# Tuning a minibinder against methylenetetrahydrofolate reductase

This site asks a binder for two kinds of chemistry at once. The target's strands present a mix of hydrophobic and polar side chains, while the nearby loops and helix are studded with arginines, whose long arms offer packing surface but whose charges are costly to bury. The target is methylenetetrahydrofolate reductase from Pseudomonadota, an enzyme of folate metabolism.

Target sequence: MSLSRLSVELIPRSADALRDDIAAVKQLLPAADTLNIPDLMRFPLRSWDAAAQMQPLFPRIVPHVRAIDIAPDAPLPGANQPGLEEVLVVHGDPPADLAHRTYRNSTESIIRRYKKEAPHLRIYAAFDPYRRAPWHELEEIARKKEAGAEGFFTQPVFDLKLFDLCREWLSGETVFWGLSPVIGPRSRSYWETTNRVVFPKNFVPTLEANITFAQTVLKSLATDKGHVYLMPLRVKLEQYLPALQAVLS

Starting minibinder, 68 residues: MYRFEPLTAAEKEKAVAFLREQYGVDFSFMSRERREELLALFQRAIHALMFGEISDEEFDELIRDFFR

Computed backbone of the complex, before any changes:
């Protein structure tokens, strides 16, 4: 049994650092066919610029675009970029730095702009089971789909029961299910404080427990030819990725 | 997908519990202003840690230096 698509998200700290991480992923997780690149304000390398530079190195690349950054008359990021086929549109969070201009855009409005101005692009949107009540998030999913979203990337799952419930809710949709290792109390605090994650009572923030959980989810999704969105944050790739590759043969 | 938003009151309580448990921070006599300074430092430091700009040791030192 194999996945339909396996995405890995790598942080664009610099072009050279990203190339090194791509080389490591190719060696350690050859099943990965998609690269996601977040658009992080803390780094000067924008996600779509990174996508252009990395295009020859990976079969599919999905830069993230923050809806709040798009001025009404500004060109859409990536819309005229040769070889770019897929974009993930996220709302974006207001910056702490008041010098950065943001704009009143809904995610849906930017998705509609992409479908009109760059119809060759496949547009994805986010699903976040932690941010608000499930019915409210599902209404937002319906609006994103109506706007033209062709699939969804989820925040990491940490609870098999919540995962199964979300699979039921999103039945019939193309969904890249999020996975991220959370090792140690500092990483746990990040997810709890900044992303509103509520970990299950039995969660253990160790490498071994995170590997076992990821393997369980991967096996389940491979049975249905599902899609995975792997975020190997704060882990040595060689300590994590081979164990995930091992269950995908 | 990564978020950066000001912490809510509930998220601040979790950050306070984390700092108490992991660094022994005593909030009993800390002014509201000083507590908010520490939480702002925590938020900046935890993001820098998560995205590889500082090490675990550098994170520990940033928290501990607040009290020097």
């Amino acid at each position: 049994m194999s996945l339909s698509r396996l995405s890995v998200e790598l942080i664009p700290r610099s072009a050279d650092a990203l190339r090194d991480d791509i080389a490591a992923v190719k060696q350690l997780l050859p099943a990965a066919d998609t690269l996601n690149i977040p658009d992080l304000m803390r780094f000067p390398l924008r996600s779509w610029d990174a996508a252009a530079q990395m295009q020859p190195l990976f079969p599919r690349i999905v830069p993230h675009v923050r809806a709040i950054d798009i001025a009404p008359d500004a060109p859409l990021p990536g819309a005229n970029q040769p070889g770019l086929e897929e974009v993930l549109v996220v709302h974006g969070d207001p910056p702490a730095d008041l010098a950065h201009r943001t704009y009143r855009n809904s995610t849906e409005s930017i998705i509609r702009r992409y479908k009109k101005e760059a119809p060759h692009l496949r547009i994805y949107a986010a699903f976040d089971p932690y941010r608000r009540a499930p019915w409210h998030e599902l209404e937002e999913i319906a609006r994103k789909k109506e706007a033209g979203a062709e699939g969804f990337f989820t925040q990491p799952v940490f609870d098999l029961k919540l995962f199964d419930l979300c699979r039921e809710w999103l039945s019939g949709e193309t969904v890249f299910w999020g996975l991220s290792p959370v090792i140690g109390p500092r990483s746990r605090s990040y997810w709890e404080t900044t992303n509103r994650v509520v970990f299950p009572k039995n969660f253990v923030p160790t490498l071994e427990a995170n590997i076992t959980f990821a393997q369980t989810v991967l096996k389940s999704l491979a049975t249905d030819k599902g899609h995975v969105y792997l975020m190997p944050l704060r882990v040595k790739l060689e300590q994590y990725l081979p164990a995930l590759q091992a269950v995908l043969s | 997908m990564y978020r950066f938003e000001p912490l809510t009151a509930a998220e601040k309580e979790k950050a306070v519990a984390f700092l108490r448990e992991q660094y022994g921070v005593d909030f009993s006599f800390m002014s509201r202003e000083r507590r908010e300074e520490l939480l702002a430092l925590f938020q900046r430091a935890i993001h820098a840690l998560m995205f590889g700009e500082i090490s675990d040791e550098e994170f520990d030192e940033l928290i501990r230096d607040f009290f020097r």

Every structure and binding outcome here comes from prediction rather than measurement.

In the starting model, the binder's N-terminal loop reaches the target's strands around Glu9, Val90 and Tyr229. Its helices lie against the target helix running from Pro185 to Asn195 and against the loops carrying Arg42 and Arg234. Each variant is built on the best design so far and compared with it.

## K14H, L49D and E53Y

Assuming the binder acquires K14H, L49D and E53Y, the complex is predicted to be far less stable. Binder Asp49 forms salt bridges with target Arg186 and Arg234, where leucine packed, while Tyr53 gives up the salt bridge to target Arg42. His14 still touches target Glu192. The pose shifts and binder Met1 loses some packing, so the new charge pairs apparently cannot cover the losses.

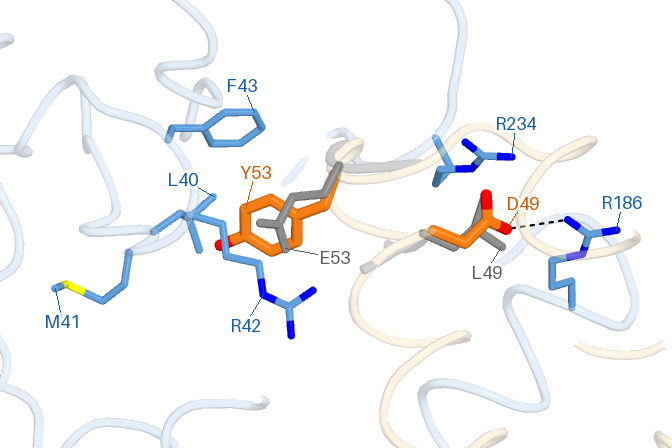
E53Y and L49D near target Arg42, Arg186 and Arg234, with the old binder laid onto the new pose, old side chains gray, new ones orange and target residues blue. Throughout, dashed lines are the polar contacts of just the one model drawn; the discussion ignores those that don't recur across predictions.

## R3L, A48L and L49Q

After R3L, A48L and L49Q, the binder is expected to hold on far more loosely, and no reliable pose emerges. Binder Arg3 had touched target Asp93 and Asn195, Leu49 had rested on target Arg186 and Arg234, and Ala48 was peripheral. Without a pose, the cause stays open.

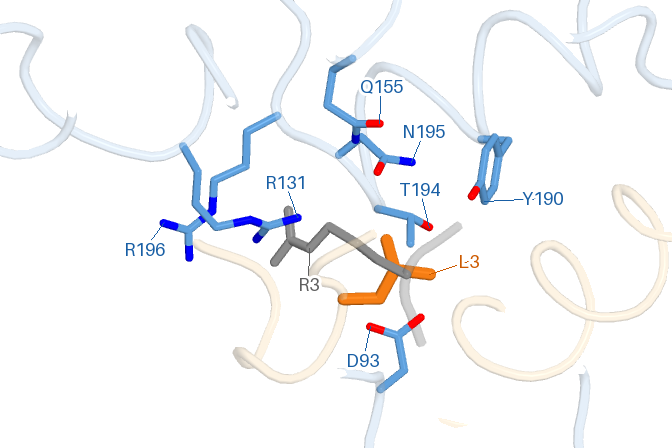
R3L with target Asp93, Asn195 and Arg196.

## Y2W and M50W

Following Y2W and M50W, the modelled complex is far less stable. Binder Tyr2 had hydrogen-bonded to target Glu9 amid hydrophobic neighbours; tryptophan touches only target Gln155, and binder Met1 loses packing too. Trp50 keeps methionine's contacts and adds target Trp191, which suggests that the trouble lies at the N-terminus.

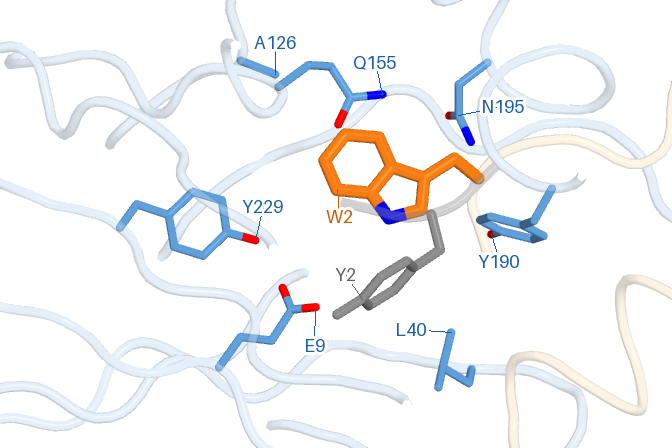
Y2W with target Glu9, Leu40 and Gln155.

## Y2L and K14R

If the binder acquires Y2L and K14R, predicted stability falls. Binder Leu2 packs against target Tyr190 and Leu233, but has no hydroxyl to offer Glu9. Binder Arg14 gains a hydrogen bond to the backbone of target Glu192, while His47 and Phe51 lose some packing. Neither substitution can be blamed alone.

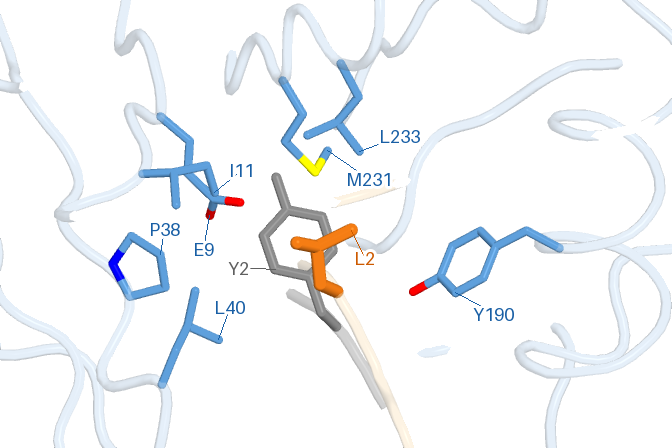
Y2L with target Glu9, Tyr190 and Leu233.

## E5D, I46V and L49V

After E5D, I46V and L49V, the binder's predicted grip is looser. Binder Asp5 gains a salt bridge to target Arg131 but stays near the like-charged Asp93. Both valines lose the packing that their longer predecessors made against target Arg186, so reach may matter here.

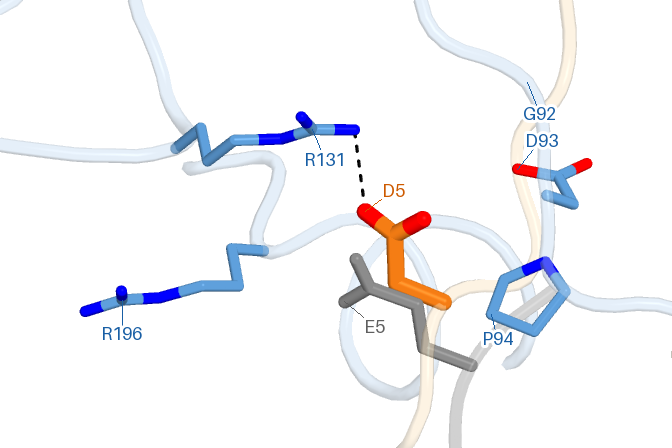
E5D with target Asp93 and Arg131.

## M1F and R3Y

Following M1F and R3Y, the computed complex is more stable. Binder Phe1 sets a rigid ring against much of methionine's old surface, including target Val90, Ala126 and Phe153. Binder Tyr3 hydrogen-bonds to target Asp128 and leans on Arg131, and removing a positive charge near target Arg196 plausibly eases repulsion. Both substitutions carry forward.

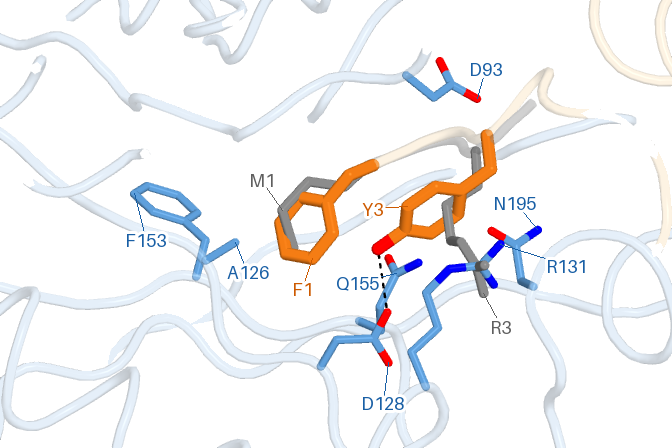
M1F and R3Y with target Ala126, Asp128, Arg131 and Phe153.

## Y2N, F18S and A48L

Assuming the binder takes on Y2N, F18S and A48L, the complex is expected to be far less stable. Binder Asn2 finds no lasting partner, and Ser18 exchanges a ring's packing across target Pro185, Arg186 and Ser189 for a hydrogen bond to Ser189. Binder Leu48 reaches target Arg42, apparently little compensation for the missing rings.

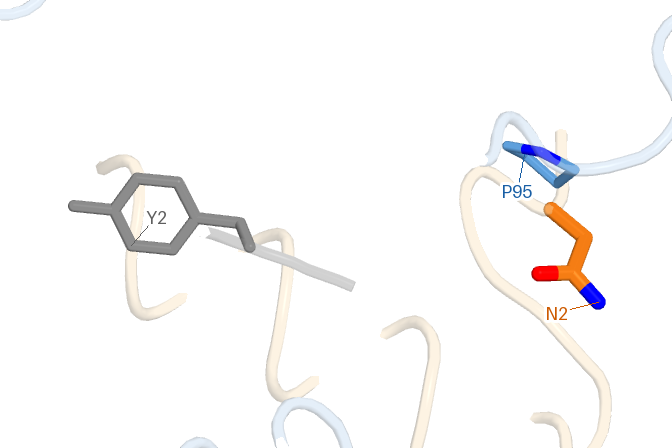
Y2N near target Pro95, with the old binder laid onto the new pose.

## Y3R and F51I

After Y3R and F51I, the binder is predicted to hold on more loosely than the best design so far. Binder Arg3 forms a salt bridge with target Asp128, but brings its charge close to Arg131. Binder Ile51 keeps target Ile11, Leu40 and Phe43 while losing Arg42 and Leu233. Repulsion and reduced packing could both contribute.

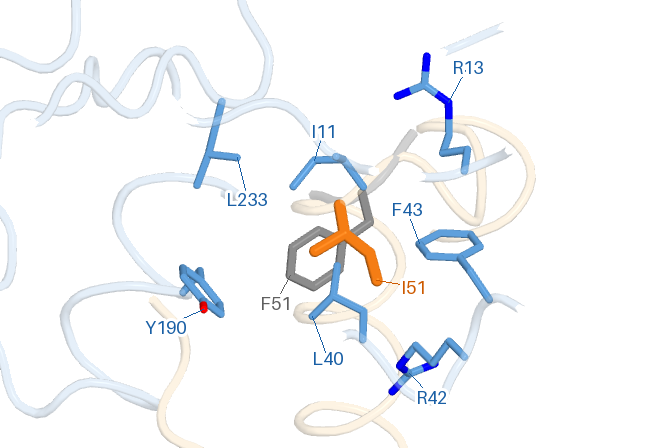
F51I with target Ile11, Leu40, Arg42, Phe43 and Leu233.

## T8K, E53W and D56Q

Following T8K, E53W and D56Q, predicted stability drops sharply, leaving no dependable pose. Binder Glu53 and Asp56 had formed salt bridges with target Arg42, Arg186 and Arg234, and Thr8 had grazed target Arg196. Removing acids and adding a lysine probably suits this positive surface poorly.

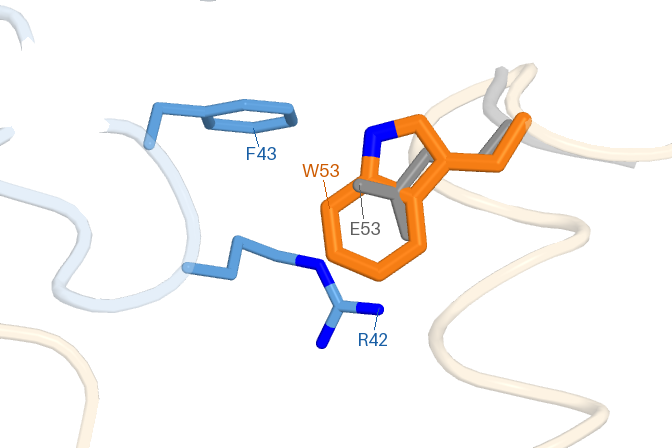
E53W near target Arg42 and Phe43, with the variant laid onto the earlier design's pose.

## L7H and I46W

With L7H and I46W in place, the complex is predicted to be far less stable. Binder position 7 moves from target Thr193 to Asp93, and the bulky Trp46 keeps target Tyr190 but trades Arg186 for Ser189 and Thr193. Binder Tyr2 and Tyr3 lose contacts as well, suggesting a disturbance that spreads.

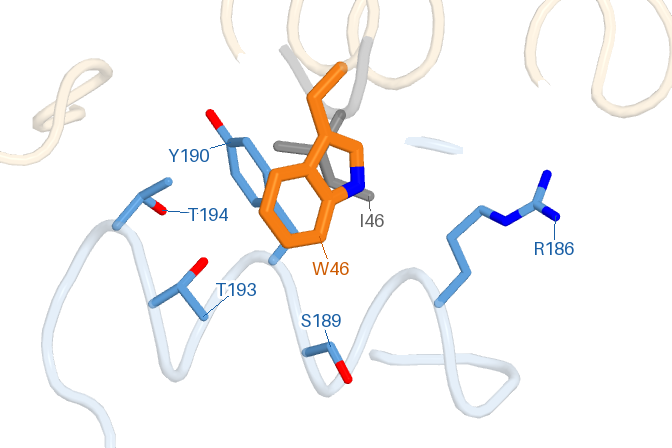
I46W with target Arg186, Ser189, Tyr190 and Thr193.

## F18W and H47M

After F18W and H47M, the modelled hold on the target is looser. Binder Trp18 keeps phenylalanine's packing and adds a hydrogen bond to the backbone of target Pro185. Met47 abandons histidine's contacts with target Tyr190 and Thr194. These changes do not clearly explain the decline.

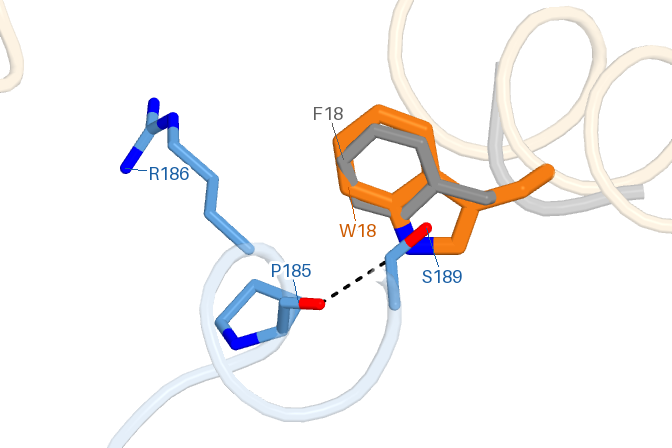
F18W with target Pro185, Arg186 and Ser189.

## Y3N, L49A and F59Y

Following Y3N, L49A and F59Y, the computed complex is far less stable, and its pose is uncertain. The binder loses the ring that lay against target Arg131 and most of the leucine beside Arg186 and Arg234. Its Phe59, which also touched target Arg186, gains a hydroxyl. Lost packing is a plausible but unconfirmed cause.

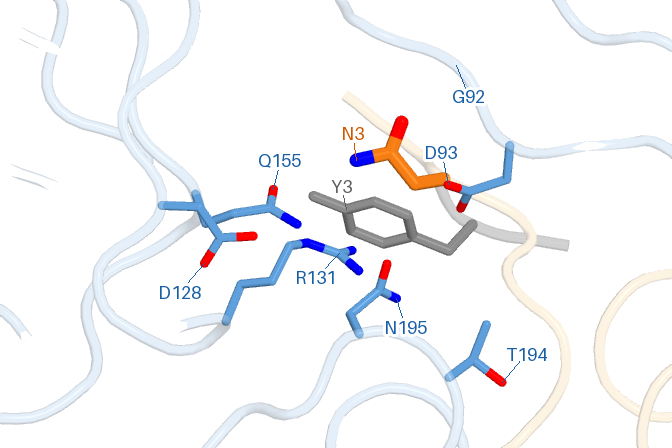
Y3N with target Asp93, Asp128 and Arg131.

## Y2L and F51V

Assuming the binder acquires Y2L and F51V, the complex is expected to be about as stable as before. Binder Leu2 again gives up target Glu9 and rests on Tyr190 and Leu233, while Val51 retains packing only against target Arg42 and Phe43. A new backbone hydrogen bond between binder Tyr3 and target Tyr190 may compensate. Neither replaced ring appears indispensable, but the substitutions are not kept.

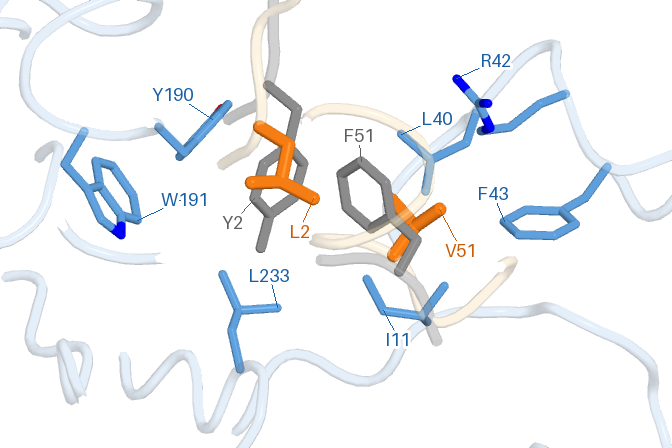
Y2L and F51V with target Arg42, Phe43, Tyr190 and Leu233.

## E11Q and H47G

After E11Q and H47G, the binder is predicted to hold on more tightly. Binder Gln11 replaces a salt bridge to target Arg196 with hydrogen bonds to that arginine and the Thr193 backbone; unlike glutamate, an amide can donate as well as accept. Binder Gly47 loses target Tyr190 and Thr194, just as Met47 did, so that packing seems expendable. Binder Phe1 also gains backbone hydrogen bonds with target Glu9 and Tyr229. Both substitutions carry forward.

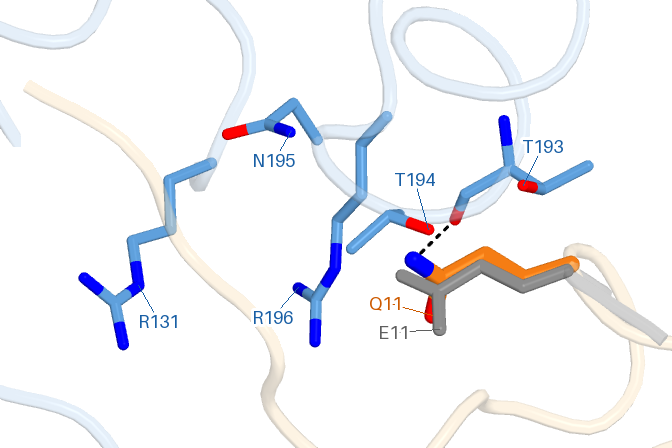
E11Q with target Thr193 and Arg196.

## F4D, E5G and T8I

Following F4D, E5G and T8I, the modelled complex is more stable. Binder Asp4 exchanges phenylalanine's packing against target Tyr190 and Thr194 for a salt bridge to Arg42. Gly5 gives up salt bridges to target Arg131 and Arg196 and makes a backbone hydrogen bond with Asp93, while binder Ile8 settles against Arg196. Binder Tyr3 gains contacts too, perhaps because glycine lets the loop adjust. All three substitutions carry forward.

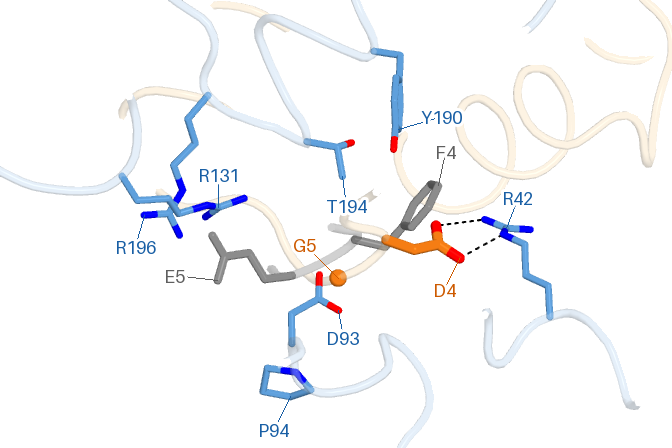
F4D and E5G with target Arg42, Asp93, Arg131 and Arg196.

## A15Q and D56L

Should the binder acquire A15Q and D56L, the predicted complex is far less stable, with no trustworthy pose. Binder Ala15 had only brushed target Thr193, whereas Asp56 had paired with target Arg186 and Arg234. Leucine cannot balance those charges, a likely explanation, although the larger Gln15 may also interfere.

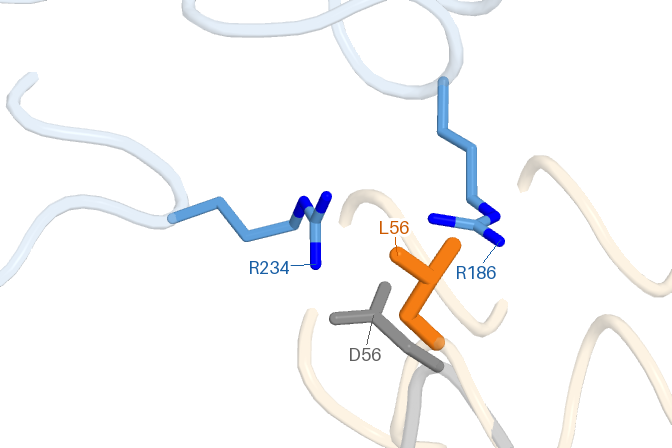
D56L near target Arg186 and Arg234, with the variant laid onto the earlier design's pose.

## F1V and L49Q

After F1V and L49Q, the binder is expected to hold on far more loosely. Binder Val1 still touches target Val90 but loses the ring's packing against Ala126, Thr154, Gln155 and Tyr229. Gln49 keeps leucine's partners, though with a more polar side chain. An underfilled site at position 1 may explain part of the drop.

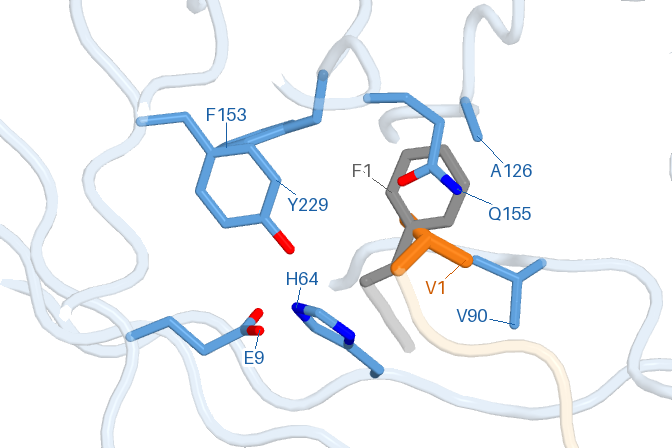
F1V with target Val90, Ala126, Gln155 and Tyr229.

## The resulting design

The best design overall carries M1F, R3Y, F4D, E5G, T8I, E11Q and H47G. It is predicted to bind far better than the starting design, through a confidently modelled interface.

Final sequence: FYYDGPLIAAQKEKAVAFLREQYGVDFSFMSRERREELLALFQRAIGALMFGEISDEEFDELIRDFFR

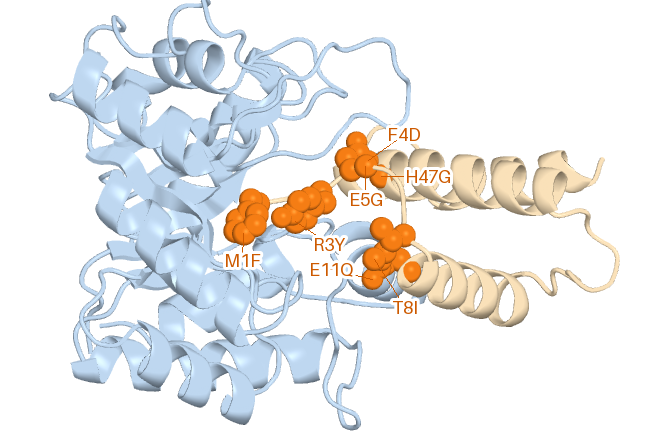
The whole final complex, with the target pale blue, the binder pale orange and side chains that differ from the start as orange spheres.

## What this target wants

Substitutions always came in groups, so preferences at single positions are inferences. The predictions favor a closely fitted N-terminal loop on the binder: a large hydrophobic residue at position 1 against target Val90 and Ala126, and a neutral tyrosine at position 3 beside target Asp128 and Arg131. Binder position 2 suits tyrosine, which reaches target Glu9. Leucine there is tolerated in one combination, while variants with tryptophan or asparagine fare badly. Binder Asp4, Gly5 and Ile8 are favored together, as are Gln11 and Gly47.

Around the target's arginines, the predictions favor both packing and opposite charge. Binder Phe18, Ile46 and Leu49 supply hydrophobic surface against target Arg186, with binder Met50 and Phe51 extending it to target Leu233. Binder Glu53 pairs with target Arg42, and binder Asp56 with target Arg186 and Arg234. The changes to avoid are removing those acids, shrinking position 1, resizing Phe18 or Ile46, and making Leu49 smaller or polar, even when that offers a new salt bridge.